# Fitting a minibinder to ribosome-binding factor A

The starting design is a 71-residue minibinder with two helices joined by a loop. It lies against ribosome-binding factor A from the Parcubacteria group, meeting a helix near the end of the target's chain and a neighboring strand. Every structure and outcome here is a computer prediction, and none is a laboratory measurement.

Target sequence: MRKIKKGKLEEIIHRLAAEFARDTASDTSLLTITRVELSPTGKEAKIYFTTMPENRENAALKFLIRKIPEFRKYVRVKSRIGVVPRIDFTIDYGERNRQRLDELSKKE

Starting design: MSKRLRRLLAKLALLKRIRKFFRGRYKIHYRAVKAGGPFLEMHKRHHKQYGKDLRRTNRMIAATEAAIAAA

Backbone model:
Amino acid sequence: MRKIKKGKLEEIIHRLAAEFARDTASDTSLLTITRVELSPTGKEAKIYFTTMPENRENAALKFLIRKIPEFRKYVRVKSRIGVVPRIDFTIDYGERNRQRLDELSKKE
Amino acid sequence: MSKRLRRLLAKLALLKRIRKFFRGRYKIHYRAVKAGGPFLEMHKRHHKQYGKDLRRTNRMIAATEAAIAAA
Repeated sequence: MRKIKKGKLEEIIHRLAAEFARDTASDTSLLTITRVELSPTGKEAKIYFTTMPENRENAALKFLIRKIPEFRKYVRVKSRIGVVPRIDFTIDYGERNRQRLDELSKKE
Repeated sequence: MSKRLRRLLAKLALLKRIRKFFRGRYKIHYRAVKAGGPFLEMHKRHHKQYGKDLRRTNRMIAATEAAIAAA
């Protein structure tokens, strides 16, 4: 197993999380993976997301938390990394509010 | 009260709630940068981004207040 730079690992996890969410999420809400942050040691990954419509955020969060074991298996198989980081999904509240600003700016 | 004025007042209220969120996040990361602990570069990036978000929100609030005053 080749050593992977932290920046490349973030990109891989981001891509796989987006693929996983698309393939396993419900058909009626849009779930977008917005960013991934690795801990300094690379042992933990925080994965941020938004939904459209945004009132689906809590349901999406519960779904993603339930799917963490399956997602970790997906990463292990697809990326061939030796040790898959501990996964923590969280709502991207900053991006949600930036989206709200974008919507408000279009109305006048 | 007109429908337009009602919409502007609702917009202003929402913008003020968004400003409160960005101000809170800005202060958290500002304090973390000042403290100089672990994750300093992450806190610097977030502090810079939330600063941009706060300035944008303030500009939109000012524009909305001006539109309300003109109505």

The binder's first helix lays mostly hydrophobic side chains along the target from Y93 to L104. Its second helix runs from target R35 and E37 across to target R98, L101 and D102. Each mutant is built on the best design so far and compared with it, and substitutions always refer to the binder.

## The patch around target L104

Problem: Binder L14 rests against target L104. What does the small, polar substitution L14N do?

Solution: The ranking holds steady, and the starting design stays. N14 still reaches target L104, suggesting that this contact does not require leucine.

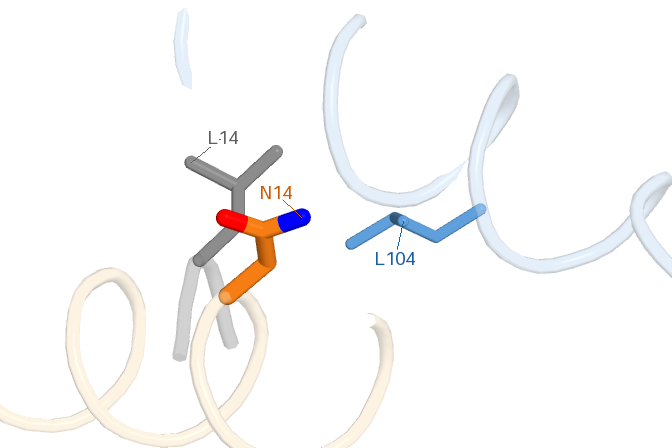
L14N beside target L104, with the old side chain in gray, the new one in orange and target residues in blue. Dashes in these pictures mark polar contacts in a single prediction; the text follows the consensus of the predictions, so the two can differ.

Problem: How does L14M, a flexible hydrophobic replacement for the same leucine, fare against target L104?

Solution: It comes out level and is not kept. M14 preserves the contact, while binder Q49 picks up one with target R98 to no evident benefit.

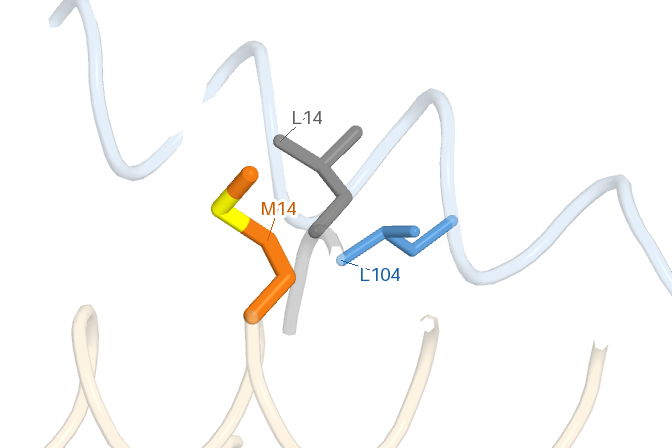
L14M next to target L104.

## The loop and the target's strand

Problem: F39, in the binder's loop, leans on target S39 and P40. What happens with F39N?

Solution: The mutant ranks better and becomes the best design so far. N39 gives up those contacts and hydrogen-bonds to target K6. A small polar group may suit this lysine-bearing edge better than a bulky ring.

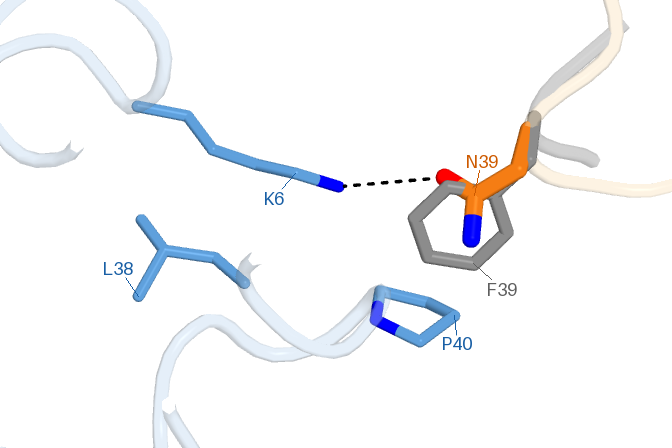
F39N with target K6, L38 and P40, the old binder overlaid on the new pose.

Problem: Binder H46 lies against target R35 and hydrogen-bonds to both it and E37. How does H46R compare?

Solution: The prediction hardly moves, so histidine stays. R46 forms a salt bridge with target E37 but puts positive charge beside target R35, and the attraction and repulsion may cancel.

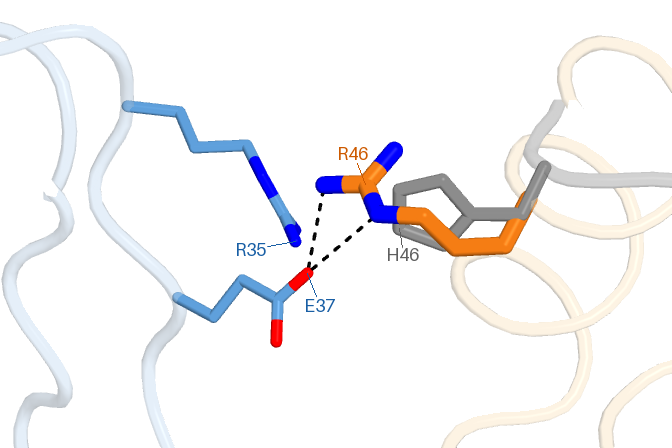
H46R with target R35 and E37.

## Facing the target's helix

Problem: Binder F22 sits against target N97, and binder P38 grazes target P40. What comes of F22L + P38F?

Solution: The pair ranks far worse and is dropped. Neither new side chain holds a lasting contact with the target. Binder H46 loses its hydrogen bond to target E37, though binder R56 gains one to target S105. This mutant alone cannot show which substitution is responsible.

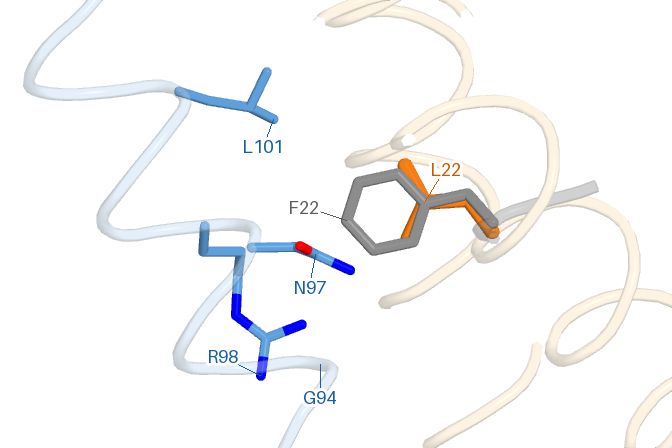
F22L with target G94, N97, R98 and L101.

Problem: Binder M60 covers target L101, L104 and S105. What is the effect of M60R?

Solution: Binding is predicted to be weaker, and methionine stays. R60 keeps touching target L101 and S105 and hydrogen-bonds to the serine, but it leaves L104, and binder I18 loses touch with target R100. A charged group probably sits poorly beside these leucines.

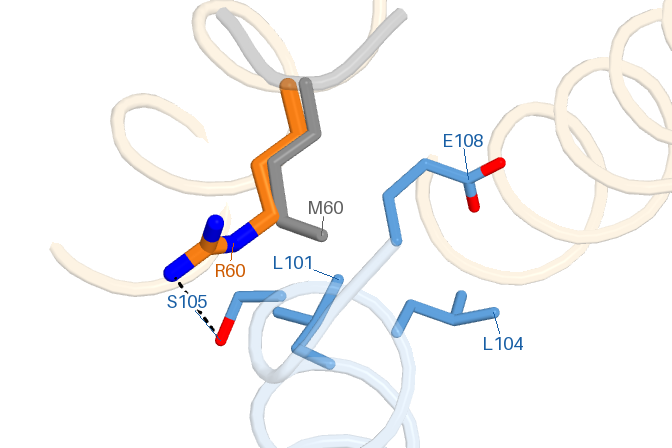
M60R with target L101, L104, S105 and E108.

Problem: Binder Q49 lies against target R98. What does a negative charge, through Q49E, do here?

Solution: It makes no real difference and is left behind. Despite the opposite charges, E49 forms no stable contact with the target, and binder F21 slips off target N97. Placing an acid near an arginine does not guarantee a salt bridge.

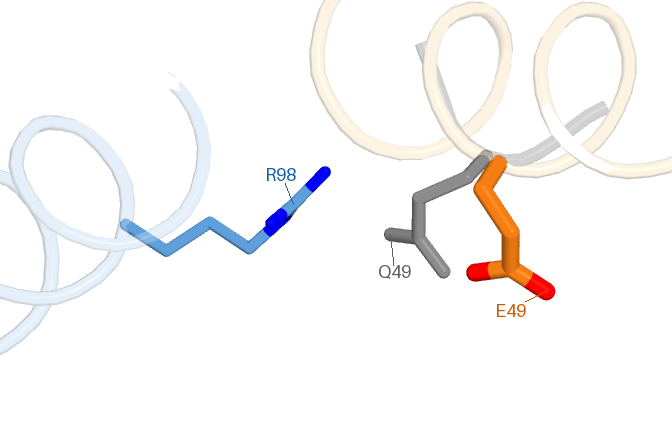
Q49E near target R98.

Problem: Binder F22 meets target N97. How does F22L fare by itself?

Solution: It comes out far behind and is discarded. L22 makes no consistent target contact, and neighboring F21 loses target G94. This substitution is enough for a large setback without P38F. In this pose, the ring probably supplies a reach and a flat surface that leucine lacks.

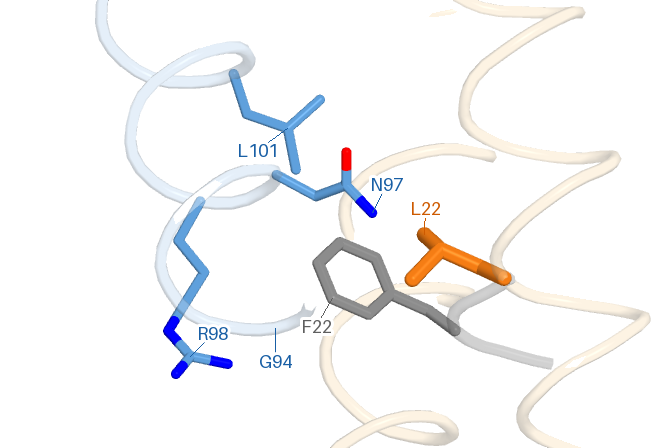
F22L alone, with target G94, N97, R98 and L101.

Problem: Binder I18 nestles among target N97, R100 and L101. What follows from I18R?

Solution: The mutant ranks far worse, so isoleucine remains. The prediction cannot settle on a reliable placement for the binder, leaving no new contacts to interpret. A long, positive side chain plausibly fits badly in a snug site next to target R100.

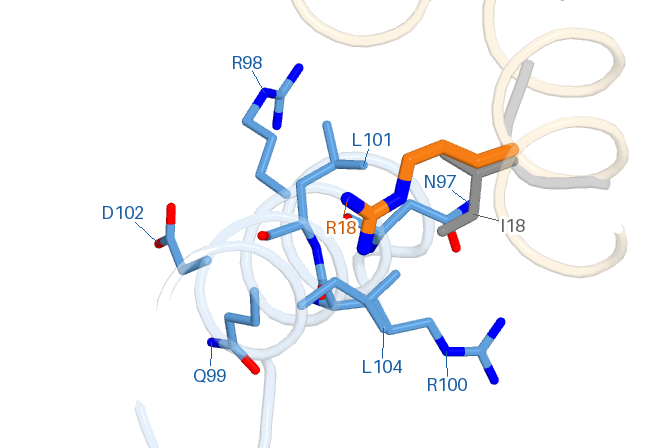
I18R overlaid on the earlier design's pose, with target residues including N97, R100 and L101.

Problem: Binder Y50 only brushes target G94 and R98. What does the smaller side chain of Y50V change?

Solution: The result is a tie, and tyrosine stays. V50 has no regular target contact, and binder R25 ends up near the like charge of target R35. The ring seems to contribute little to the interface.

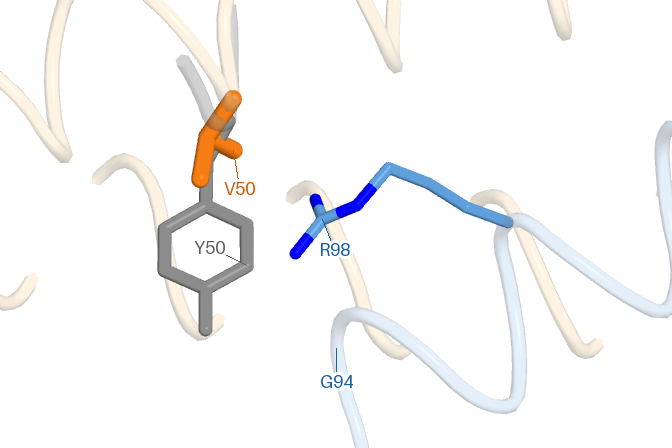
Y50V with target G94 and R98.

Problem: Back at binder M60, which spans target L101, L104 and S105, how does M60I do?

Solution: It ranks about the same and is not adopted. I60 only skims target L101 and S105, while binder T57 moves into contact with L101. Since isoleucine also leaves target L104, the trouble with M60R more likely comes from arginine's charge or length than from that lost contact.

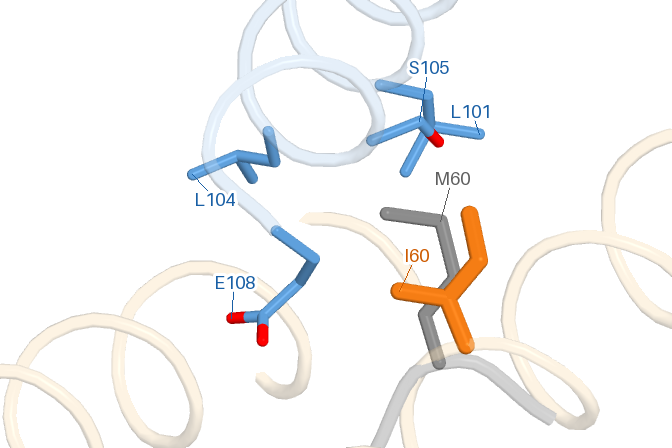
M60I with target L101, L104, S105 and E108.

## Around target E37 and Y93

Problem: Binder A32 makes no sustained contact with the target, while binder M42 rests on target E37. What does A32K + M42R bring?

Solution: This mutant is predicted to bind more tightly, and both substitutions join F39N in the best design so far. R42 stays against target E37, forms a salt bridge with target E10 and hydrogen-bonds to the backbone of target L38. K32 remains off the interface. Arginine's fit to this acidic patch is the likelier explanation, but neither substitution is tested alone.

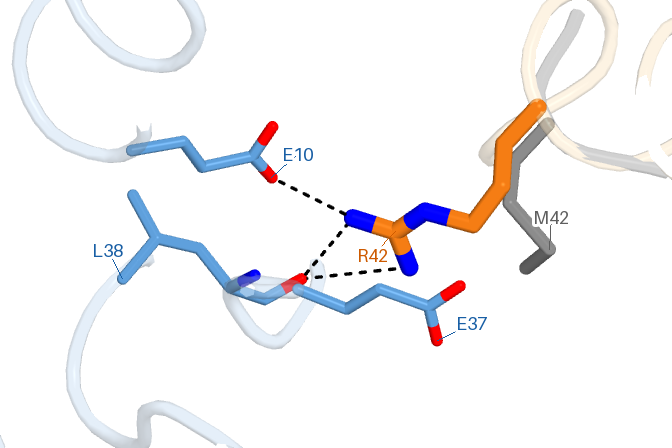
M42R with target E10, E37 and L38.

Problem: Binder F21 lies across target Y93, G94 and N97, and binder R42 engages target E10, E37 and L38. What happens with F21I + R42I?

Solution: The combination falls far behind in the prediction and is rejected. I21 retains only target N97. I42 has just glancing contact with target E37, L38 and S39, with the salt bridge and hydrogen bond gone. Binder F22 does gain target R98. Losing the ring, the polar contacts or both could account for the drop.

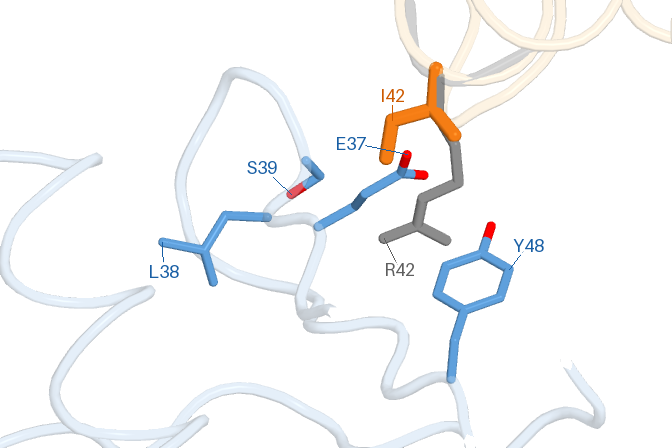
R42I with target E37, L38, S39 and Y48, the old binder overlaid on the new pose.

## Along the binder's first helix

Problem: Binder K11 touches target L104 and hydrogen-bonds to its backbone. What does the charge reversal K11E do?

Solution: The ranking is essentially unchanged, and lysine stays. E11 still touches target L104, without the hydrogen bond. Binder L14 loses target L104 and binder F21 loses target N97, while binder R56 gains a hydrogen bond to target S105. The lysine's bond appears dispensable.

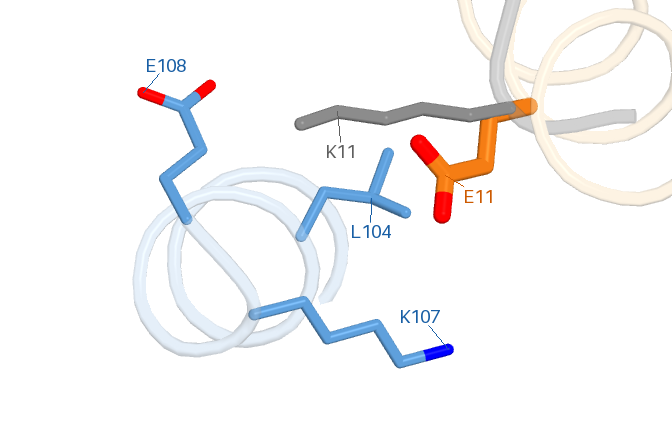
K11E with target L104, K107 and E108.

Problem: Binder R4 begins with a salt bridge to target E108 but now scarcely reaches it. How does R4Y fare?

Solution: It draws level and is not carried forward. Y4 finds no firm contact, so this end of the helix probably adds little.

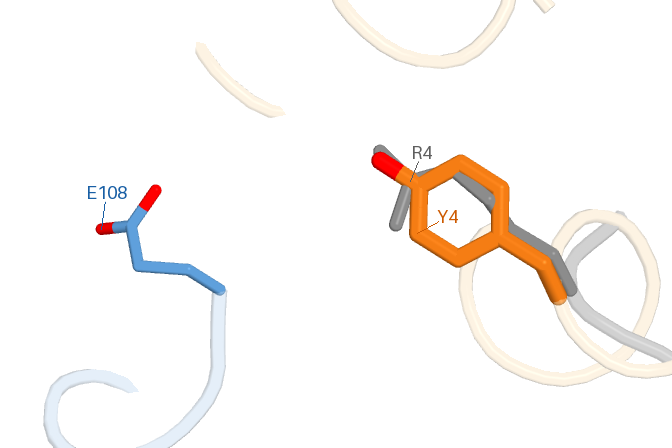
R4Y near target E108.

Problem: Binder Y30 has no persistent contact with the target. What is the effect of Y30K?

Solution: Nothing much changes, and tyrosine is retained. K30 does not engage the target either, which fits a position outside the interface.

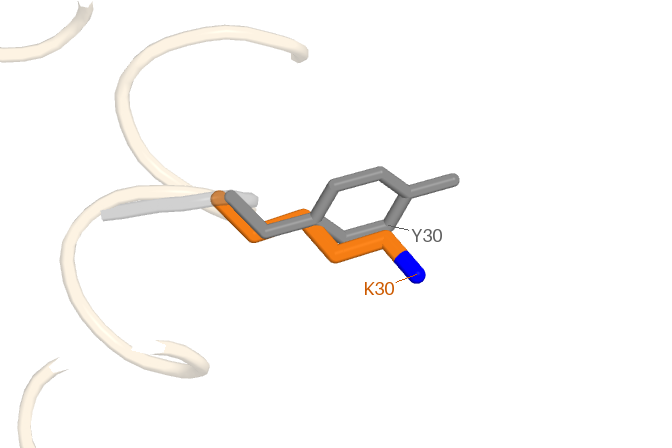
Y30K, with no target residue close enough to draw.

Problem: Binder L14 still meets target L104. How does L14M do now that N39, K32 and R42 are in place?

Solution: Once again it ranks about the same, and leucine stays. M14 touches target L104, so the two hydrophobic side chains look interchangeable here.

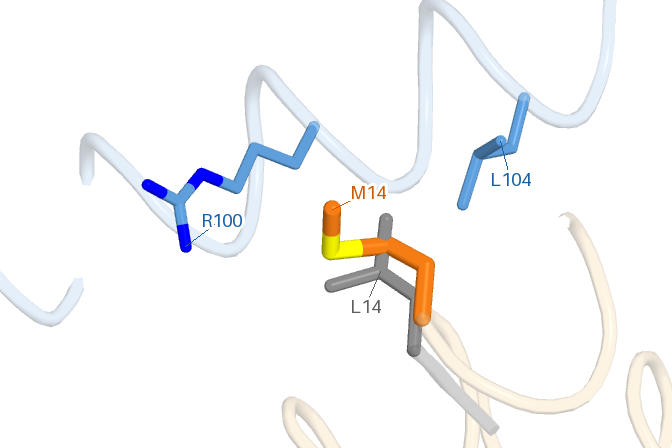
L14M with target R100 and L104.

Problem: Binder L8 lightly touches target E108, and binder F22 lies against target N97. What comes of L8Y + F22K?

Solution: The mutant comes out even and is not kept, but it adopts a different pose. Y8 has no stable target contact. K22 forms a salt bridge with target D23 and both touches and hydrogen-bonds to target Y74, close to the like charge of target K78. The tie therefore does not show that lysine can replace F22 at the original site.

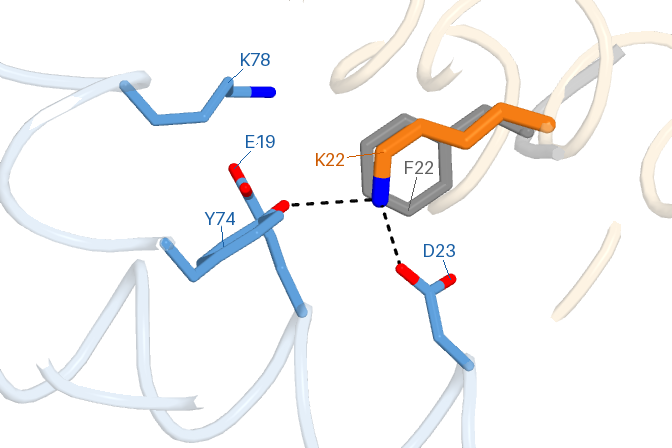
F22K with target E19, D23, Y74 and K78, the old binder overlaid on the new pose.

Problem: With binder L14 on target L104 and binder F22 on target N97, what does L14F + F22N do?

Solution: It ranks worse and is set aside. F14 reaches target R100 as well as L104, but N22 holds no dependable contact. Binder K11 loses its backbone hydrogen bond, while binder I18 and F21 lose target R100 and N97, respectively. In exchange, binder P38 meets target P40, and binder R56 hydrogen-bonds to target S105 and the L101 backbone. Given F22L, the missing ring at 22 is the likelier cause, although L14F is never tested alone.

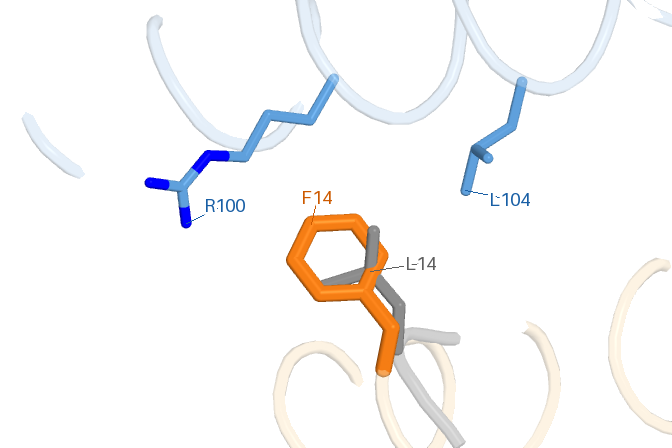
L14F with target R100 and L104.

## The whole complex

The best design overall is A32K + F39N + M42R. It ranks far better than the starting design, and its interface is predicted with confidence.

Final design: MSKRLRRLLAKLALLKRIRKFFRGRYKIHYRKVKAGGPNLERHKRHHKQYGKDLRRTNRMIAATEAAIAAA

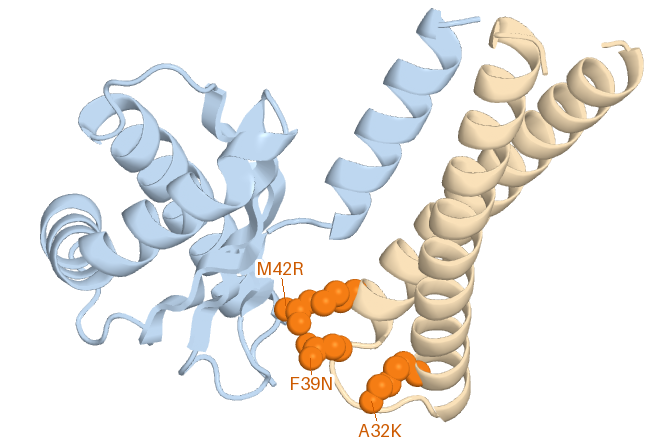
The final complex, with the target in pale blue, the binder in pale orange and the side chains that differ from the start as orange spheres.

## What this target wants

Along the target's helix, the predictions favor a hydrophobic face. That means isoleucine at binder position 18 against target N97, R100 and L101, phenylalanine at 22 against target N97, and methionine or isoleucine at 60 near target L101. Binder F21, covering target Y93 and G94, also looks worth keeping, though it is only changed as part of a pair. Binder K11, L14 and L15 surround target L104, with room for variation at 11 and 14.

Elsewhere, the predictions favor polar partners: asparagine at binder position 39 and, probably, arginine at 42 for target E10, E37 and the L38 backbone. Binder H46 bridges target R35 and E37, where arginine does no better. Binder D53 and R56 pair with target R98 and D102, but their importance is untested. Single substitutions at binder positions 4, 30, 49 and 50 make little difference.

The predictions argue against arginine at binder positions 18 and 60, against pairing F21I with R42I, and against giving up the ring at 22 if the binder is to hold this site.